Interviewer: A tryptophan sits on a helix at the binding site of our target, a PTS EIIB type-4 domain-containing protein from unclassified bacteria.

The target sequence is MTLVLARVDDRLIHGQVTVGWATHLKPDRLLLANNEIAADAWQSEVYAASVPREIEVSILSLAEAAAFLKRTTDQEEKVLLLTASVGEMAHLAGMGVPFKRINLGGLHYSSGKKEMLPFIYLGPDDLPSLRQLLGRGIRLNAQQVPGGVEHLVDAAAVQRMEDLF

The 82-residue minibinder starts as MSEKNKKKLEIVLKILFYLFFGYFIDDDEYEKFFEEFKKDIKTTEDIEELEKRVEEEAKNEGNPFMNDQARRLFRLLKRKLQ

This is the structural model for those sequences.
């Protein structure tokens, strides 16, 4: 199994993912790690319906997704992982998922959030999660689409956001 | 419409909107369209009318993937609103 993208996108499954990244990376499987959606068969079916039929879809709890991602040798399968938040990625990393890179693809404005980039808004609860990921040696970037501008999200970038709260 | 049915409708509308318009980078334009769709959908008859409009747009674009996905989403929604 090869994790070709680990992306945070609070819109989850949409055109930047299905037309942009999936066309570029050609994953065999889209893995949506989300406890609420995974626990609801109807929601799971609805989110799965937004993925092209040629891509396998797994919608799993965080615990199930971590178990899946820690399997290393049985198949040459390209996996695109989605979560809705940086906290969920930090939770997966804390369960032993060996992330090398995580993409911040979209975290949209809502009340109380501050802008890091036009497509990345962060609240105070996101910042400890970003620190945990960086502390594990995981490279963080912010990039919306393939070929788009890539921004490094390092400790200095996180500190600048922390100073706004 | 019940609060649970409103939540189901909102999930499906969000996914439909993302399916047809989600490559847009402009969040203001996205929010305007999404709120416009939400305002017009109050009853099950509004859902039937929306389905017809989405089918017409999918046929006009000649995109069988979008037509197939929209049909599946409306079937799932209608099954749960009963």
């Amino acid at each position: 199994m090869t994790l070709v993208l680990a992306r945070v996108d609070d819109r989850l499954i949409h055109g930047q993912v299905t037309v942009g990244w999936a066309t570029h990376l050609k994953p065999d499987r889209l893995l949506l790690a989300n406890n609420e959606i995974a626990a609801d068969a109807w929601q799971s079916e609805v989110y799965a319906a937004s993925v092209p039929r040629e891509i396998e879809v797994s919608i799993l709890s965080l615990a199930e997704a971590a178990a899946f991602l820690k399997r290393t040798t049985d198949q040459e399968e390209k996996v695109l992982l989605l979560t809705a938040s940086v906290g969920e990625m930090a939770h997966l990393a804390g369960m032993g998922v060996p992330f090398k890179r995580i993409n911040l693809g979209g975290l949209h404005y809502s009340s109380g959030k501050k802008e890091m980039l036009p497509f990345i808004y962060l609240g105070p609860d996101d910042l400890p999660s970003l620190r945990q990921l960086l502390g594990r040696g995981i490279r963080l970037n912010a990039q919306q689409v393939p070929g788009g501008v890539e921004h490094l999200v390092d400790a200095a970038a996180v500190q600048r956001m922390e100073d706004l709260f | 419409m019940s609060e649970k049915n409103k939540k189901k409708l909102e999930i499906v509308l969000k996914i439909l909107f993302y399916l047809f318009f989600g490559y847009f980078i402009d969040d203001d334009e996205y929010e305007k369209f999404f709120e416009e769709f939400k305002k017009d959908i109050k009853t099950t008859e509004d859902i039937e009318e929306l389905e017809k409009r989405v089918e017409e747009e999918a046929k006009n674009e000649g995109n069988p993937f979008m037509n197939d996905q929209a049909r599946r989403l409306f079937r799932l929604l209608k099954r749960k609103l009963q």

What meets that tryptophan?

Designer: It is the target's W42, and the binder's first and fourth helices lie against it and nearby V46. A binder loop reaches toward the target's R11. All structures and effects here come from comparing computed models, with nothing measured.

Interviewer: The binder's K8, in helix 1, rests on W42. Does K8D compromise binding relative to the start?

Designer: No, it's a predicted improvement, and this design becomes the parent. D8 still touches W42, though it sits near the target's like-charged D40. The binder's K4 gains a salt bridge to D40, so removing a neighbouring positive charge may favor that pairing.

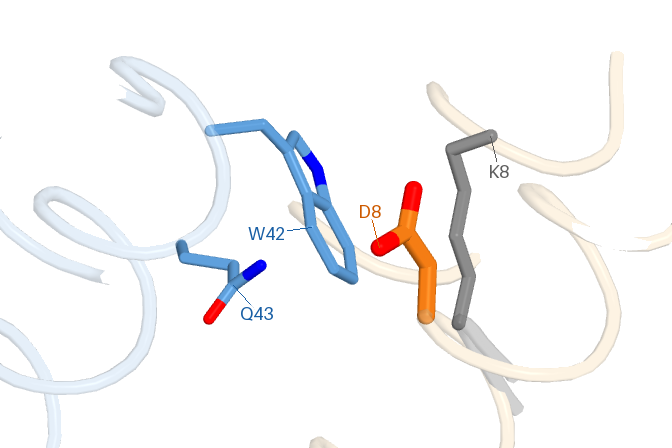
K8D beside the target's W42 and Q43, with the old side chain gray, the new one orange and target residues blue. The close-ups each come from a single predicted structure, whose polar contacts are dashed; the text goes by what most predictions agree on, which may be fewer bonds.

Interviewer: The binder's Y18 leans on the target's R11 and H14, while D27, in the loop, pairs with R11 and touches H108. I'm thinking about Y18D with D27K. Worth it?

Designer: Not for binding; no change is expected, so the parent stays. D18 only grazes its old partners, and K27 moves to the target's Y109. A salt bridge gained between binder R79 and target E45 may offset the losses.

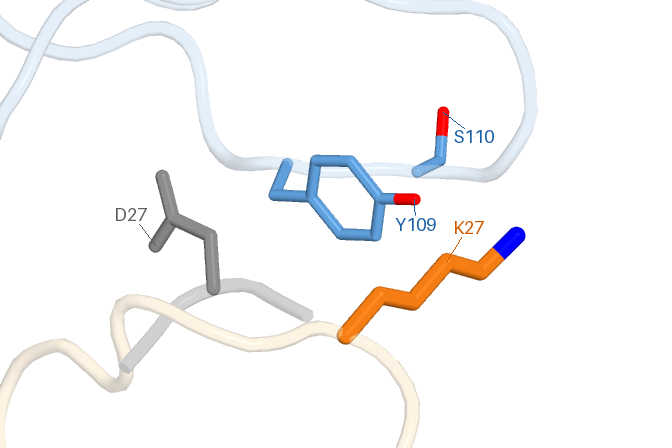
D27K near the target's Y109 and S110, with the old binder laid onto the new pose.

Interviewer: Binder V12 touches W42 and V46, and F65, in a loop, touches the target's P52. What do V12N and F65D do to affinity?

Designer: Nothing meaningful; predicted affinity holds steady, and neither is kept. N12 retains only V46, and D65 lies near the target's like-charged E54. Apparently neither hydrophobic side chain is essential.

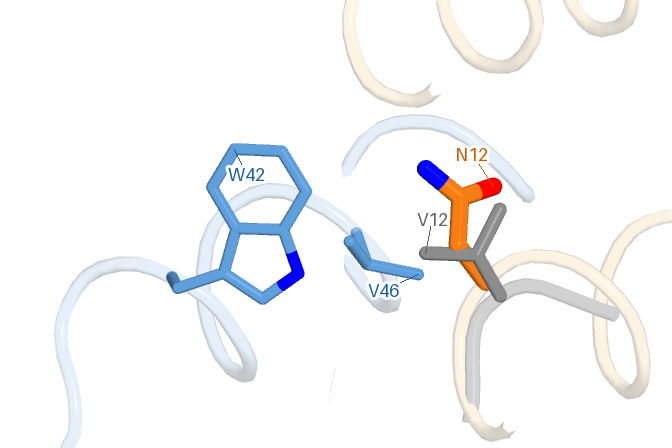
V12N beside the target's W42 and V46.

Interviewer: In helix 4, R72 hydrogen-bonds to the target backbone at A49 and V51, and L76 lies against E45 and V46. Does R72M with L76I compromise binding?

Designer: Yes, in the prediction, so both are dropped. I76 adds contact with W42, but M72 merely touches A49. Methionine's side chain cannot donate those hydrogen bonds, a plausible cost, though either substitution could be responsible.

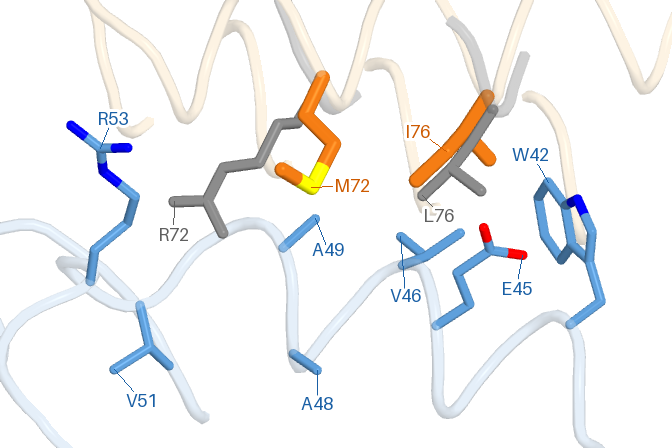
L76I and R72M along the target's W42, E45, V46, A49 and V51.

Interviewer: The binder's K80, late in helix 4, touches W42. Is K80R worth making?

Designer: Not for binding; the models expect no difference, and K80 stays. R80 keeps W42 and forms a salt bridge with D40, but K4 loses its own. That looks like an even trade.

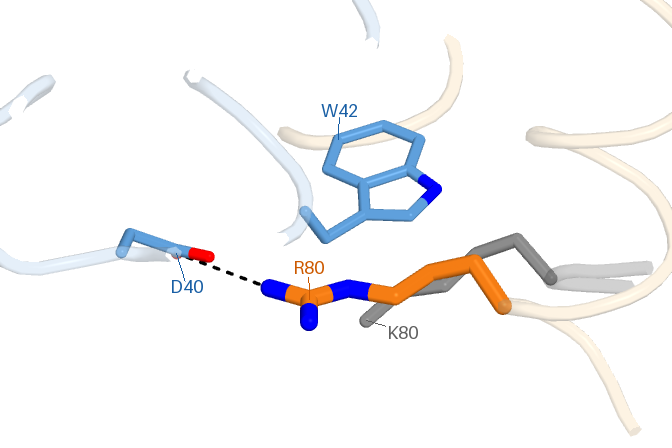
K80R beside the target's D40 and W42.

Interviewer: Binder Y18 still meets R11 and H14, and R72 the target backbone. What do Y18I and R72Q do to affinity?

Designer: They're predicted to lower it, and the parent stands. I18 keeps only H14, Q72 keeps only A49, and binder D68 loses its salt bridge with target R53. Glutamine may be too short to replace arginine's hydrogen bonds, but the substitutions aren't separated.

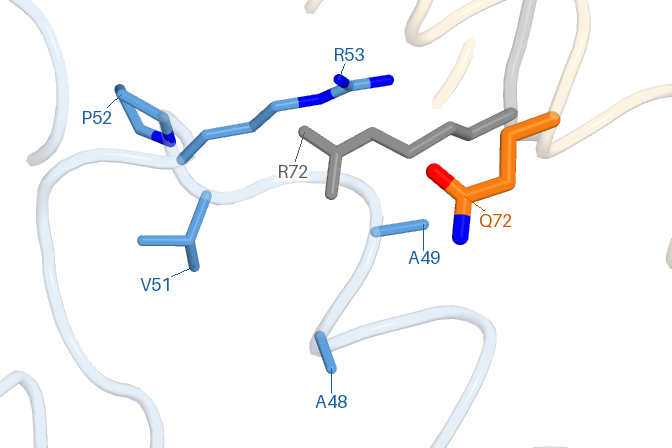
R72Q near the target's A49, V51 and R53.

Interviewer: The binder's I15, in helix 1, sits against the target's V46 and Y47. Does I15V compromise binding?

Designer: No, it's a computed improvement, giving a new parent. V15 keeps both partners, while backbone hydrogen bonds appear from binder D8 to W42, G22 to R11, and D27 to Y109. Losing a methyl group may let the helix and loop settle more snugly.

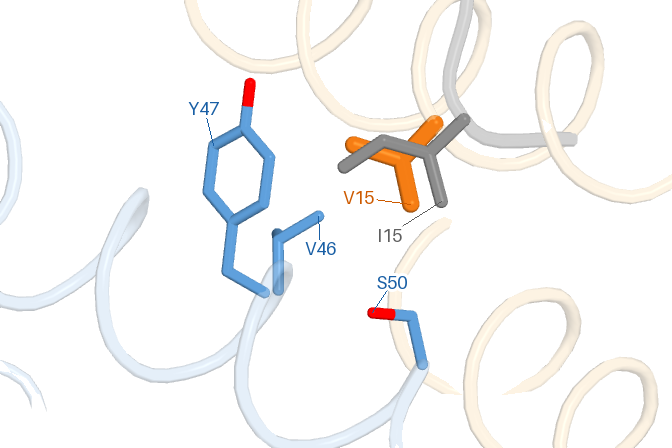
I15V facing the target's V46, Y47 and S50.

Interviewer: Binder D8 now hydrogen-bonds with W42, and I11 touches the target's Q43 and V46. Would D8E with I11M be worthwhile?

Designer: Probably not; binding is predicted to fall, so neither is kept. E8 holds W42 and M11 adds Y47, but the K4 salt bridge and G22 hydrogen bond disappear. The longer side chains may shift the helix.

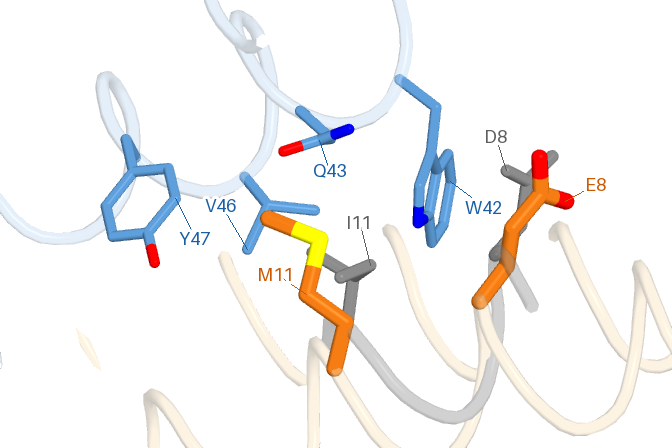
I11M and D8E beside the target's W42, Q43, V46 and Y47.

Interviewer: Binder V15 meets V46 and Y47, and D27 engages R11, H108 and Y109. What do V15F and D27Q do to affinity?

Designer: They lower it sharply in the prediction and are discarded. F15 reaches the target's I13 and S50 too, yet D8 and G22 lose their backbone hydrogen bonds. Q27 has just a hydrogen bond to R11. The ring may prop the surfaces apart, although the lost charge could also matter.

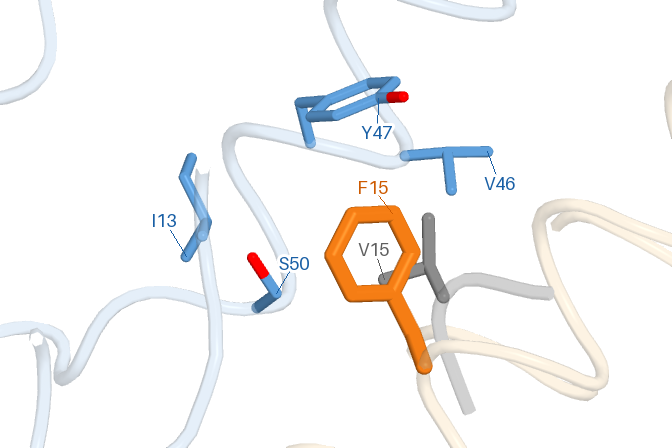
V15F among the target's I13, V46, Y47 and S50.

Interviewer: The binder's L73, in helix 4, nestles against the target's V46, A49 and S50. Does L73Y compromise binding?

Designer: Yes, severely, by prediction, so leucine stays. The binder can no longer be placed reliably, leaving no contacts to interpret. Tyrosine is probably too bulky against this helix face.

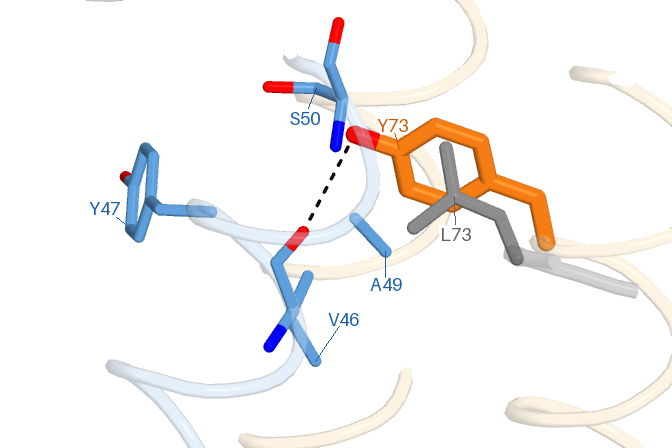
L73Y with the target's V46, Y47, A49 and S50.

Interviewer: Binder V12 rests on W42 and V46, and Y18 now touches only R11. How about V12A with Y18N. Worth it?

Designer: Probably, yes. A gain in binding is predicted, and this becomes the parent. A12 keeps both partners, N18 brushes the target's R11 and I13 through G15, and binder Y30 regains R11. Less bulk on helix 1 may improve the fit, but some polar contacts vanish, and neither substitution can take the credit alone.

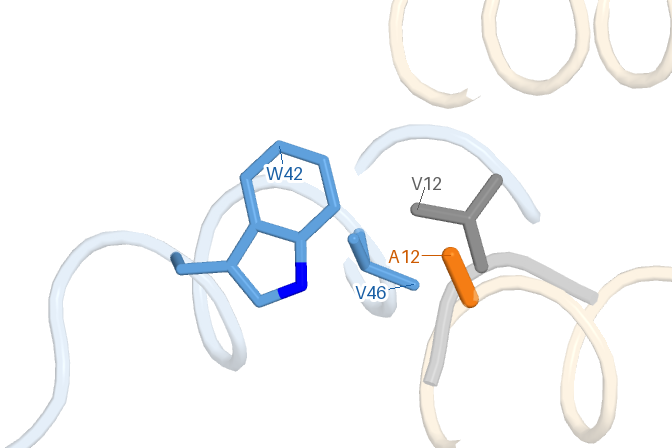
V12A against the target's W42 and V46.

Interviewer: Binder R72 still hydrogen-bonds to the backbone of A49 and V51. What does R72Y do to affinity?

Designer: It lowers the predicted affinity and is dropped. Y72 touches A49 and hydrogen-bonds to E45, while the backbone bonds and R79's salt bridge to E45 are lost. As a lone substitution, it suggests arginine suits those backbone carbonyls better.

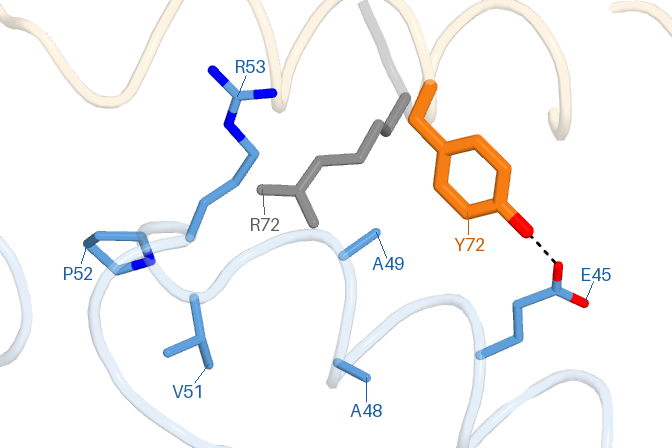
R72Y near the target's E45, A49, V51 and R53.

Interviewer: R72 also lies near the target's positive R53, and binder L73 touches V46 and A49. Does R72E with L73I compromise binding?

Designer: No, it's predicted to match the parent, which stays. E72 touches A49 but sits near the like-charged E45, I73 shifts to S50, and K4 regains D40. The contacts don't clearly explain the tie, but arginine seems replaceable in some settings.

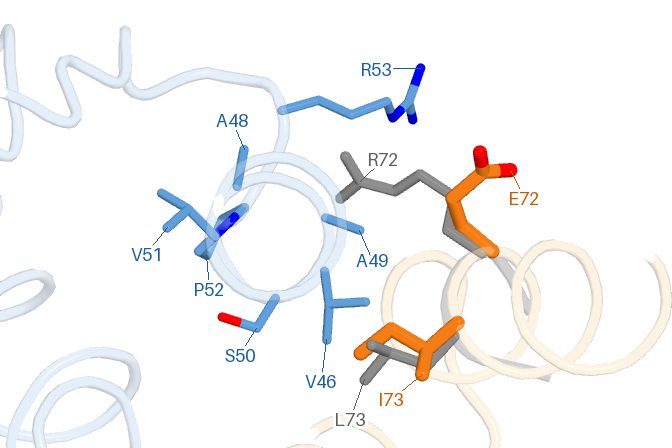
R72E and L73I beside the target's V46, A49, S50 and R53.

Interviewer: In the binder's loops, F24 has no consistent target contact, and F65 now touches E54. Are F24Y and F65R worth making?

Designer: Probably, yes. Binding is expected to improve, and both join the parent. Neither new side chain holds the target steadily. Instead, binder I25 gains a backbone hydrogen bond to R11 and touches H14, while D27 releases R11 and H108. The benefit seems indirect, perhaps from a rearranged loop.

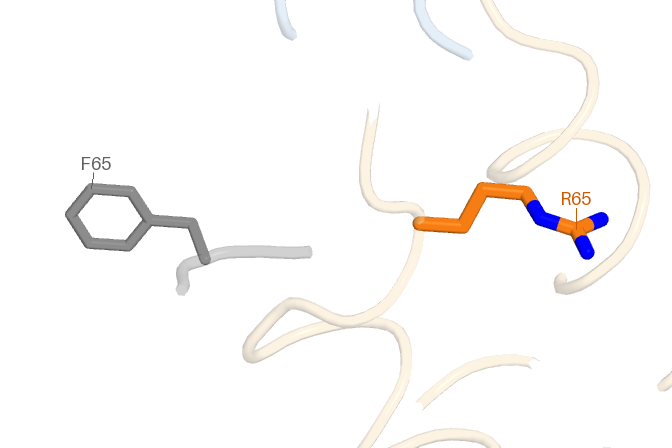
F65R with the old binder laid onto the new pose and no target residue close enough to draw.

Interviewer: The binder's Q69, in helix 4, lies along the target from A49 to P52. What does Q69F do to affinity?

Designer: The models lower it steeply, so glutamine stays. F69 keeps only V51 and P52, and the distant I25 loses R11 and H14. A rigid ring may fit this helix end poorly and tilt the binder.

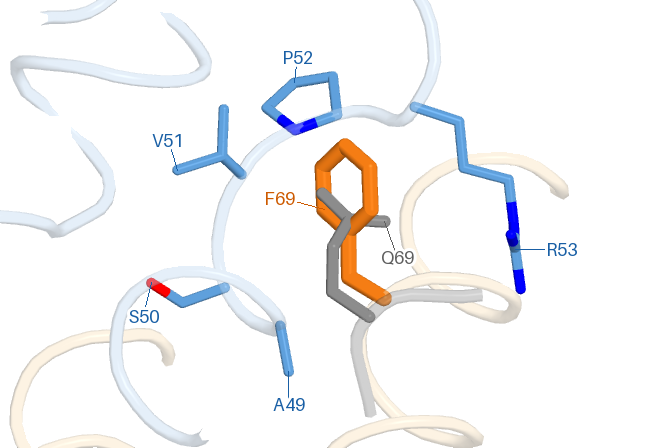
Q69F beside the target's A49, S50, V51 and P52.

Interviewer: Which design comes out best overall?

Designer: The one carrying K8D, A12 in place of V12, I15V, Y18N, F24Y and F65R. It is predicted to bind far better than the start, with a confidently modelled interface.

Its sequence is MSEKNKKDLEIALKVLFNLFFGYYIDDDEYEKFFEEFKKDIKTTEDIEELEKRVEEEAKNEGNPRMNDQARRLFRLLKRKLQ

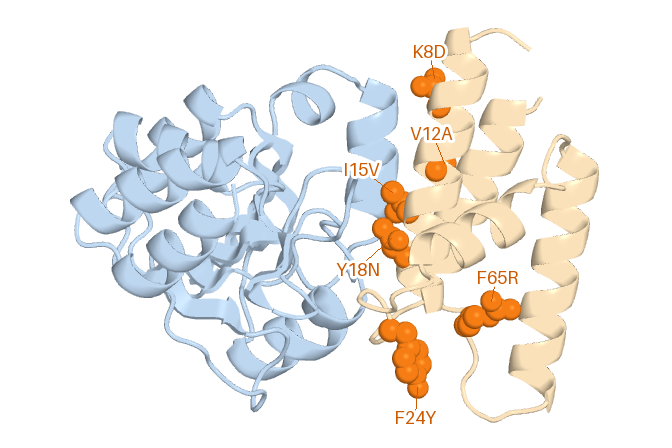
The final complex, with the target pale blue, the binder pale orange and side chains that differ from the start as orange spheres.

Interviewer: So what does this target want from a binder?

Designer: The predictions favor compact side chains against its W42, V46 and Y47: the binder's D8, A12 and V15, with leucines at 73 and 76 on the other helix. They favor glutamine at 69 and generally arginine at 72, where the target's helix ends and offers backbone partners.

Around that core, the best model pairs binder K4 with D40, K7 with E36, E31 with R11, D68 with R53 and R79 with E45. In the binder's loop, Y23 covers the target's G15, Q16 and V19, I25 holds R11, and D26 hydrogen-bonds to Q16, H108 and Q144, though these residues were never varied.

Above all, the predictions argue against aromatic rings at binder positions 69, 72 and 73, and probably 15. Where the helices meet the target, a close fit appears to matter more than extra bulk.